Reading the interface of a minibinder on a Myb-like domain

The binder covers a largely helical surface of a Myb-like domain-containing protein from rosids, where leucines and aromatic rings lie among polar and charged side chains. Every structure and outcome here is computed, and none comes from experiment.

Target: MSGNSEAIPNAAQSTSTRRKSPKWTTDQNLVLLSGWIKFGTGSIVSRNKKCESYWGKIAEYCNEHCSFDPPRDGISCKNHYNYMNPKLAKWVGAYDSAKRLQQSGWSEQDVLAKAHDLNSSANKGSFNLMQEWLNVRDQPSYRS

Starting binder: SSYLNLILKNLQEAYPGEDTRNFIKGVKQMADSLKKAGFSREERAEILIGAVMSFLEYIQEKQ

Modelled complex:
């Protein structure tokens, strides 16, 4: 019966903490993703993805593995993941575009590098470094 | 970075198999190459998060 998990989850958390939510750092984003992977897979947890205990576990994991000020709760983790999720859809679109541009001899690493270039607004700098990265891929370590 | 290793450890535990092992190897090589190429920590993390999220969509669709 607790499936009524608030259709508007962002309204309660943002207003209670400040007028603006704290910005998440790079490390905090990585930790959130690692927690989402840890608790968001397997048959046991698939039914619990909507409930507060699921996101509460992710929040405990985040606070345990990284510094947060203020400490995050389950709602803030869920809201931030949903904020990141539209960026995932954009990234997947960039990845699909890179697959369509794929040339003979491109590895998955080459596709991922191209996808990043298509997704990023820092095109010139990133593009030049991507070409250098592609040159390194011809090293023997890539022929495993 | 220790946070990348944490992601990759959790990926291997959640989706064991050859695809995940190959992805982990590729991501570690890409992370090293980006660092040597002078990408900032933020730029490298953005690339790596995107790679992980793309792989998650791929591996979850196979299930």
């Amino acid at each position: 019966m607790s499936g009524n998990s608030e259709a508007i989850p962002n309204a309660a958390q943002s207003t209670s903490t400040r007028r603006k939510s704290p910005k998440w750092t790079t490390d905090q984003n990585l930790v959130l993703l690692s927690g989402w992977i840890k608790f968001g897979t397997g048959s046991i947890v698939s039914r619990n993805k909507k409930c507060e205990s699921y996101w509460g576990k992710i929040a405990e994991y985040c606070n345990e593995h990284c510094s947060f000020d203020p400490p995050r709760d389950g709602i803030s983790c869920k809201n931030h993941y949903n904020y990141m999720n539209p960026k995932l859809a954009k990234w997947v679109g960039a990845y699909d575009s890179a697959k369509r541009l794929q040339q003979s001899g491109w590895s998955e690493q080459d596709v991922l590098a191209k996808a990043h270039d298509l997704n990023s607004s820092a095109n010139k700098g990133s593009f030049n470094l991507m070409q250098e990265w592609l040159n390194v891929r011809d090293q023997p370590s890539y022929r495993s | 970075s220790s946070y990348l290793n944490l992601i990759l450890k959790n990926l291997q535990e959640a989706y064991p198999g050859e695809d995940t092992r190959n992805f982990i190897k590729g991501v570690k090589q890409m992370a090293d190459s980006l660092k040597k190429a002078g990408f900032s920590r933020e730029e490298r993390a953005e690339i790596l998060i995107g790679a992980v999220m793309s792989f998650l969509e791929y591996i979850q669709e196979k299930q």

The binder has three helices. The first lies along the target's Leu30, Ser34 and Ile37, the second reaches Gln109 and Leu112, and the third crosses Leu33, Trp36 and Leu88. All substitutions are in the binder, and each mutant is built from and compared with the best design so far.

Is binding enhanced by glutamine 29 to leucine, leucine 34 to valine and alanine 37 to valine? Prediction: no, diminished. Both valines reach the target's Leu112, but binder position 29 loses its hydrogen bond to Gln109 and the binder shifts. The lost bond may contribute, though no substitution is tested alone.

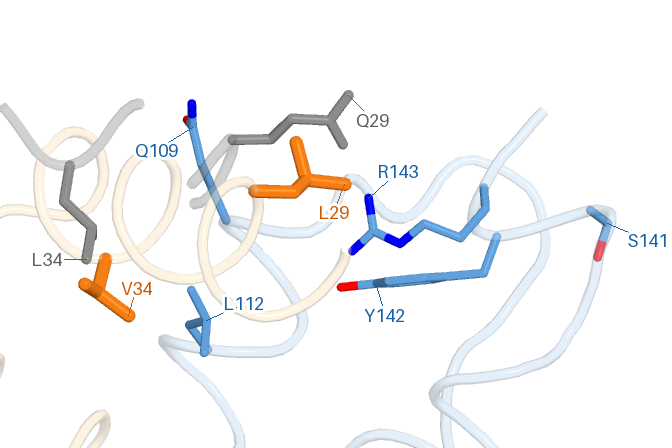
Glutamine 29 to leucine and leucine 34 to valine near target Gln109 and Leu112, with old side chains gray, new ones orange and target residues blue. Only one of the repeated predictions is pictured each time, with dashes for its possible hydrogen bonds; the text goes by what most predictions agree on, which may be fewer bonds.

Do alanine 37 to methionine and glycine 50 to alanine impair binding? Prediction: no, they improve it, and both are kept. In helix 2, Met37 spans the target's Gln109, Leu112 and Ala113, where alanine made no lasting contact. In helix 3, Ala50 trades a backbone hydrogen bond to target Trp91 for contact with Leu88. Either could help by burying nonpolar surface.

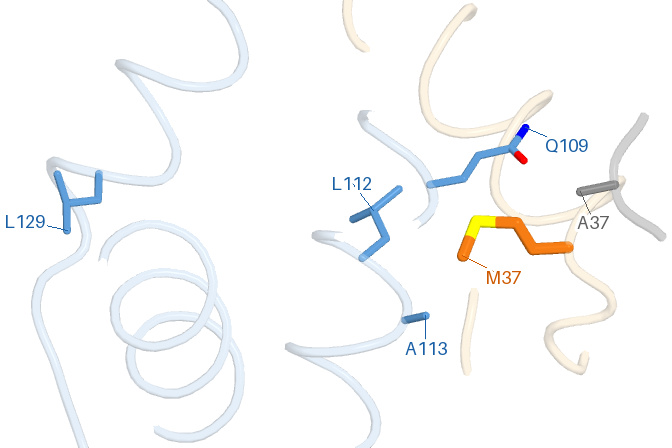
Alanine 37 to methionine beside target Gln109, Leu112 and Ala113.

Is the combination of serine 2 to lysine, tyrosine 15 to phenylalanine and leucine 56 to alanine favourable or unfavourable? Prediction: favourable, and all three carry forward. Binder position 2 still has no stable partner, loop residue Phe15 rests on the target's Thr41 as tyrosine did, and Ala56 keeps target Trp36 but gives up Ile37. These contacts do not explain the gain.

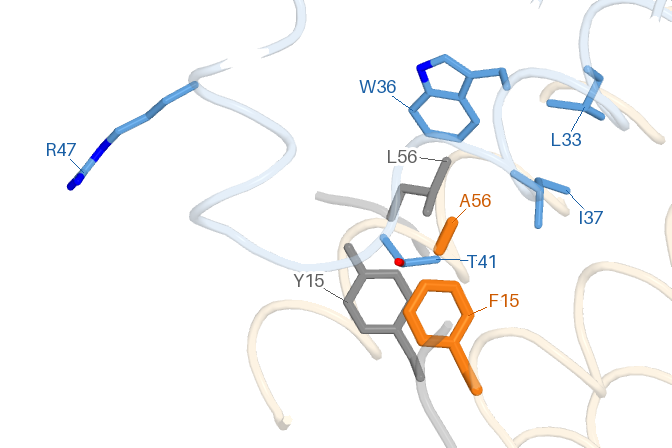
Leucine 56 to alanine and tyrosine 15 to phenylalanine near target Trp36, Ile37 and Thr41.

Is a mutant with leucine 6 to tyrosine, arginine 41 to isoleucine and alanine 56 to glutamate better, worse or the same? Prediction: worse. Tyr6 only grazes the target's Ser34, Tyr61 and His65, against which leucine sat closely. Ile41 meets target Thr26, and Glu56 pairs with target Lys49 while staying on Trp36. A poorly fitting ring or a charge beside tryptophan may outweigh the new salt bridge.

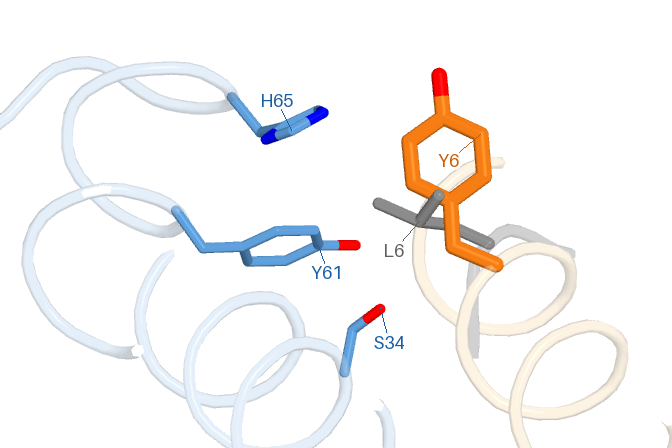
Leucine 6 to tyrosine beside target Ser34, Tyr61 and His65.

Should we worry that methionine 30 to glutamine and leucine 34 to lysine might wreck binding? Prediction: no, they seem to leave it alone. Both helix 2 positions leave the target's Leu112 for Trp133, the lysine only faintly. The binder shifts, and new helix 3 contacts may offset the losses.

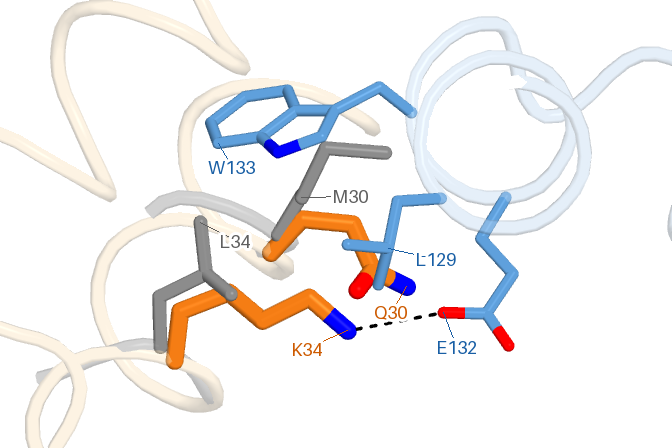
Methionine 30 to glutamine and leucine 34 to lysine near target Trp133, with the old binder laid onto the new pose.

Is binding enhanced by isoleucine 49 to arginine and glutamate 57 to alanine? Prediction: no, essentially unaltered. Isoleucine touched the target's Asn29, Leu30, Leu33 and Leu88; arginine keeps only Leu33 and adds Met84, while Ala57 finds target Val92. The binder moves, perhaps to accommodate a charge among leucines.

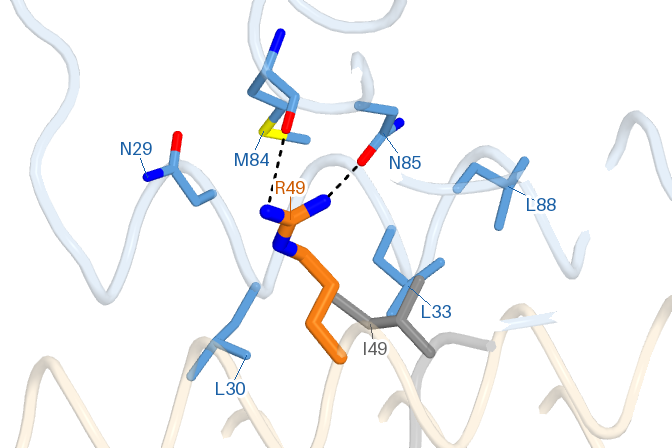
Isoleucine 49 to arginine near target Leu30, Leu33, Met84 and Leu88.

Do asparagine 10 to tryptophan, leucine 11 to tyrosine and serine 33 to tyrosine impair binding? Prediction: yes, severely. Asn10 had hydrogen bonded to the target's Tyr61 and Ser34 backbone, Leu11 had touched Ile37, and Ser33 had touched Gln109. The mutant cannot be placed reliably, so crowding by three large rings is only a guess.

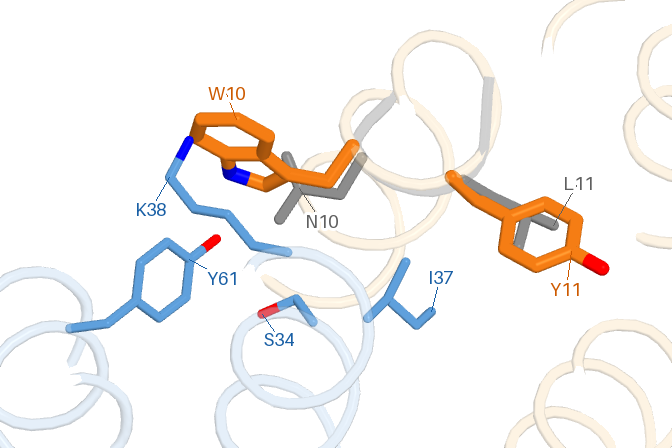
Asparagine 10 to tryptophan and leucine 11 to tyrosine near target Ser34, Ile37 and Tyr61, laid onto the earlier design's pose.

Are tyrosine 3 to phenylalanine and methionine 53 to leucine favourable or unfavourable? Prediction: neither; they look neutral. Phe3 covers the target's Asp27, Leu30 and Val31 as before, suggesting that the hydroxyl is dispensable. Leu53 exchanges one nonpolar target neighbour, Leu88, for another, Trp36.

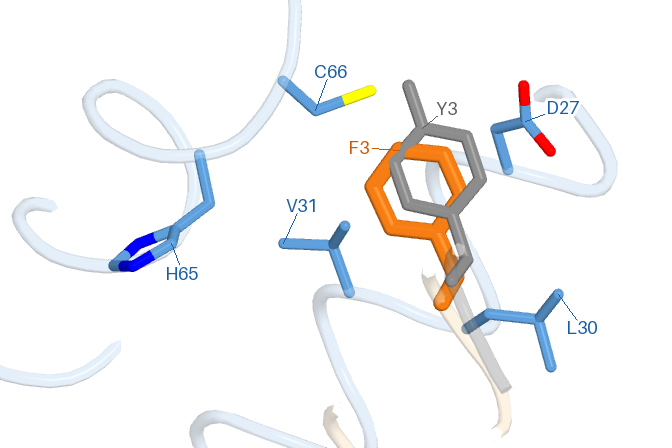
Tyrosine 3 to phenylalanine against target Asp27, Leu30 and Val31.

Is tyrosine 3 to tryptophan alone better, worse or the same? Prediction: about the same. The larger ring keeps those contacts and adds the target's His65 and Cys66, but binder Leu6 loses His65, so the changes may cancel.

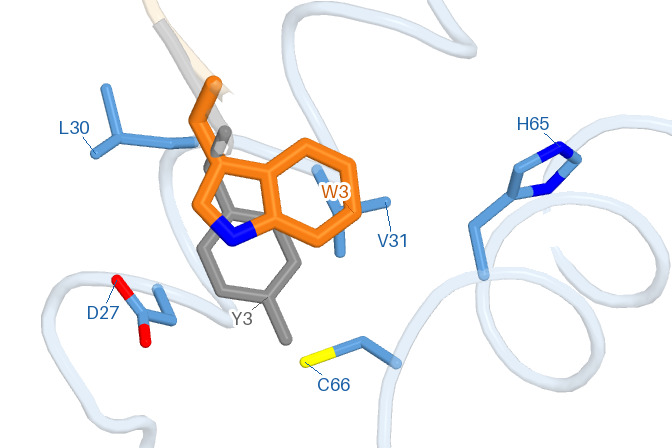
Tyrosine 3 to tryptophan near target Leu30, His65 and Cys66.

Might leucine 6 to glutamine, asparagine 10 to isoleucine and alanine 56 to valine spoil binding? Prediction: no, little changes. Gln6 loosens contact with the target's Ser34 and Tyr61, and Val56 stays on target Trp36. Ile10 replaces hydrogen bonds with packing against target Ser34, Ile37 and Lys38, so those bonds appear replaceable.

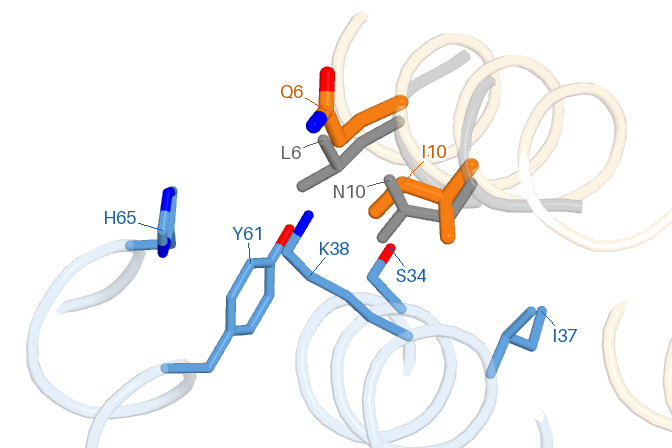
Asparagine 10 to isoleucine and leucine 6 to glutamine near target Ser34, Ile37, Lys38 and Tyr61.

Is binding enhanced by alanine 45 to leucine and isoleucine 47 to alanine? Prediction: no, diminished. Leu45 keeps the target's Leu30 and adds Thr26, and Ala47 still touches target Trp91. The contacts leave the decline unexplained, though alanine offers that ring less surface.

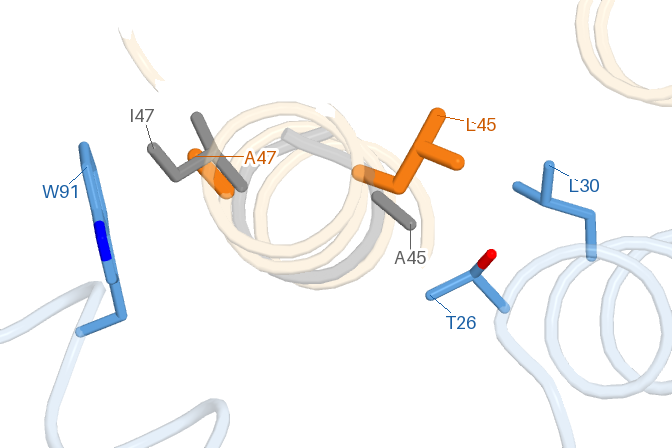
Alanine 45 to leucine and isoleucine 47 to alanine beside target Thr26, Leu30 and Trp91.

Do methionine 30 to arginine, serine 33 to lysine and glutamine 60 to leucine impair binding? Prediction: no, it is left intact. In a shifted pose, Arg30 lies on the target's Trp133, Lys33 lets go of Gln109, and position 60 still just brushes Thr41. Further binder contacts with Trp133 may compensate.

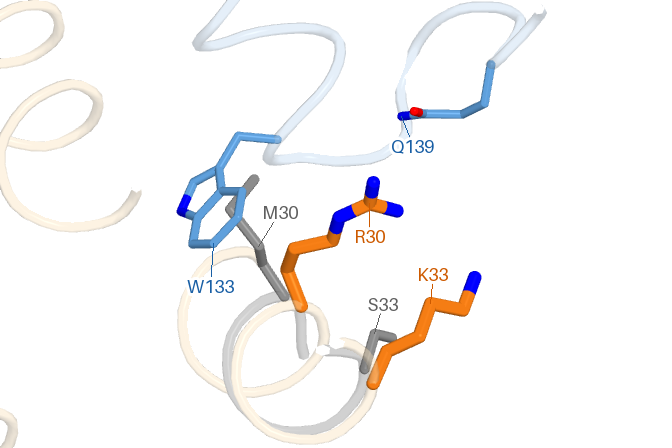
Methionine 30 to arginine and serine 33 to lysine near target Trp133, with the old binder laid onto the new pose.

Are methionine 30 to leucine, glutamate 43 to asparagine and alanine 50 to lysine favourable or unfavourable? Prediction: neither. Binder position 43 loses its hydrogen bond to the target's His116, and position 50 leaves Leu88. The binder again shifts, bringing position 30 onto target Trp133, so this may be an alternative fit of similar quality.

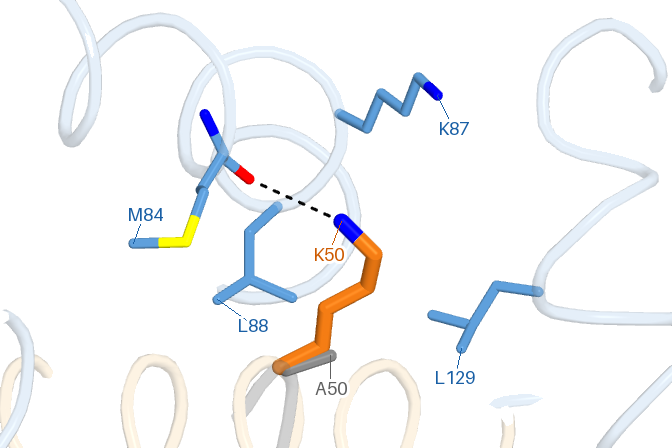
Alanine 50 to lysine near target Lys87 and Leu88, with the old binder laid onto the new pose.

Is a mutant with asparagine 10 to lysine and leucine 34 to alanine better, worse or the same? Prediction: much worse. Lys10 forfeits the hydrogen bonds and sits near the target's Lys38, while Ala34 scarcely reaches target Leu112. Repulsion between the lysines is a plausible cause, since uncharged isoleucine was tolerated here, but the alanine may share responsibility.

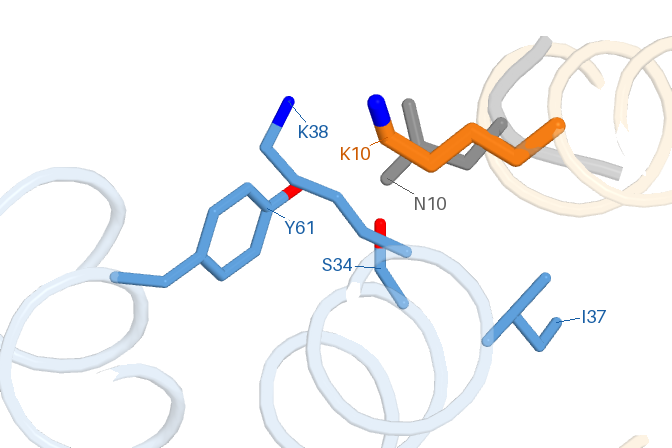
Asparagine 10 to lysine near target Lys38 and Tyr61.

Should we fear leucine 11 to phenylalanine, arginine 41 to leucine and glutamate 46 to asparagine? Prediction: no, binding seems unaffected. Phe11 takes over leucine's contact with the target's Ile37. Binder positions 41 and 46 only skim the target before and after, so probably little is at stake.

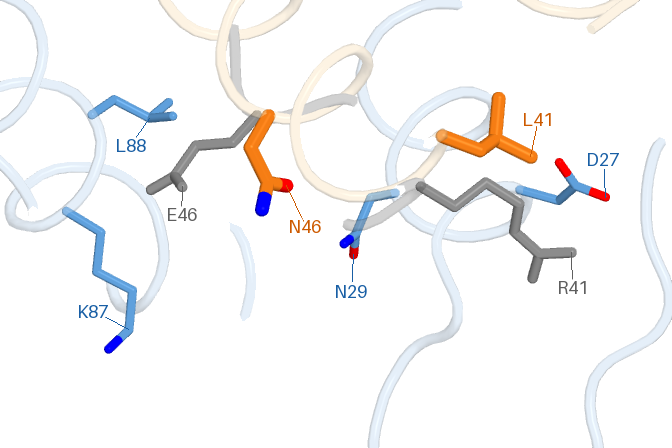
Glutamate 46 to asparagine and arginine 41 to leucine near target Asp27, Asn29 and Leu88.

Is binding enhanced by isoleucine 49 to methionine? Prediction: yes, greatly, and this becomes the best design so far. Met49 touches the same target residues, Asn29, Leu30, Leu33 and Leu88. Nearby, binder Met53 trades target Leu33 and Tyr81 for Ala89, and binder Ser54 gains Val92. A flexible, unbranched and uncharged side chain may let helix 3 settle more snugly.

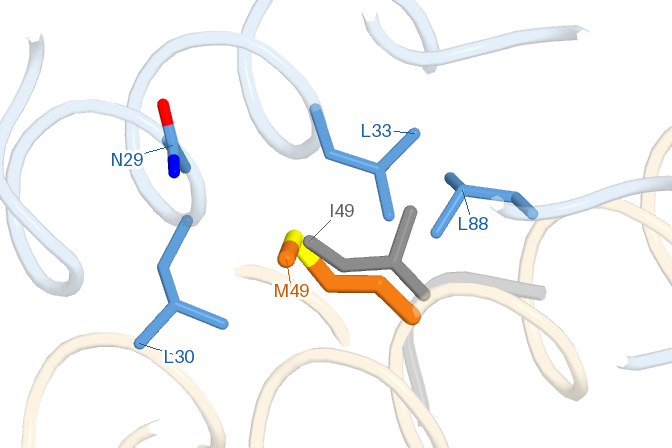
Isoleucine 49 to methionine among target Asn29, Leu30, Leu33 and Leu88.

Do asparagine 10 to threonine, arginine 41 to lysine and methionine 53 to leucine impair binding? Prediction: no, it is left intact. Thr10 loses the hydrogen bond to the target's Tyr61 but makes one to Ser34. Lys41 preserves the salt bridge arginine now makes with target Asp27, and Leu53 stays on Leu88. Similar chemistry appears to do similar work.

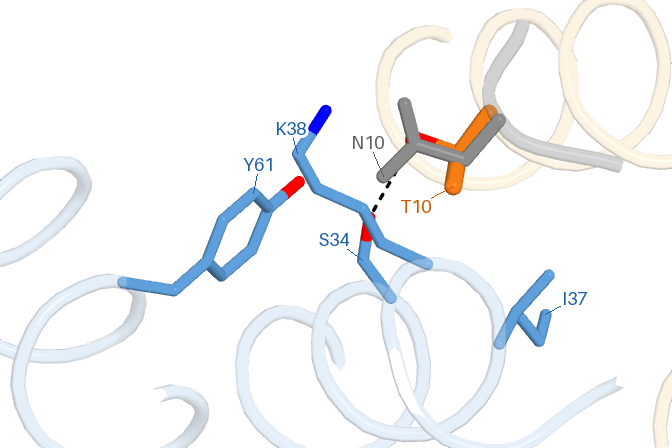
Asparagine 10 to threonine beside target Ser34, Ile37 and Lys38.

Are glutamate 42 to aspartate, valine 52 to isoleucine and glutamine 60 to alanine favourable or unfavourable? Prediction: they look neutral. Asp42 gains a hydrogen bond to the target's Thr26, Ala60 loses one to the Gly40 backbone, and Ile52 remains on Leu33. Gain and loss may balance.

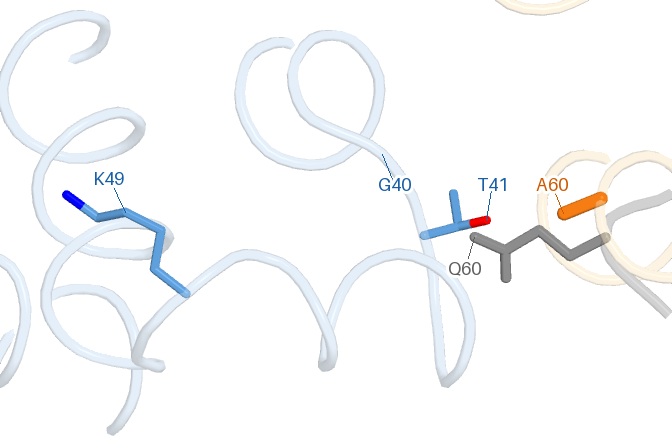
Glutamine 60 to alanine near target Gly40 and Thr41.

Is a mutant with alanine 14 to valine and serine 54 to arginine better, worse or the same? Prediction: about the same. Val14 firms up a faint contact with the target's Ile37, and Arg54 keeps target Val92 while pairing with Asp96. Salt bridges exposed to water often add little, which may apply here.

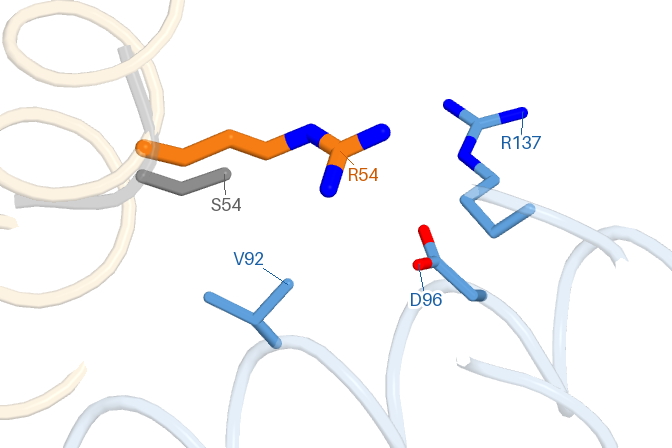
Serine 54 to arginine beside target Val92 and Asp96.

The best design overall carries Lys2, Phe15, Met37, Met49, Ala50 and Ala56, and is predicted to bind far better than the starting binder.

Final binder: SKYLNLILKNLQEAFPGEDTRNFIKGVKQMADSLKKMGFSREERAEILMAAVMSFAEYIQEKQ

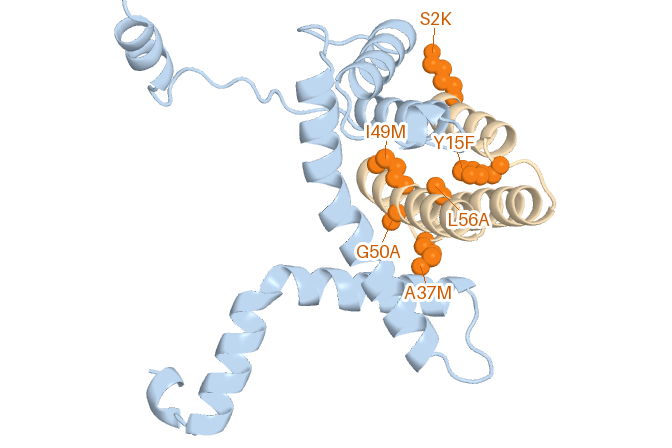
The final complex, with the target pale blue, the binder pale orange and side chains that differ from the start as orange spheres.

The predictions favour nonpolar cover over the target's Leu30, Leu33 and Leu88, above all by methionine at binder position 49, the only substitution shown to help on its own. Around it they favour alanine at 50, methionine or leucine at 53, and a small uncharged residue at 56 against target Trp36. In helix 2, Met37 reaches target Leu112, although its benefit is inseparable from that of Ala50.

In helix 1, the predictions accept any of three aromatic rings at position 3, leucine or phenylalanine at 11 against target Ile37, and a modest uncharged side chain at 10. Extra salt bridges bring no evident reward. The things to avoid, all inferred from combined substitutions, are lysine or tryptophan at binder position 10 near target Lys38, tyrosine at 6 together with glutamate at 56, shrinking Leu34, and enlarging Ala45 while trimming Ile47.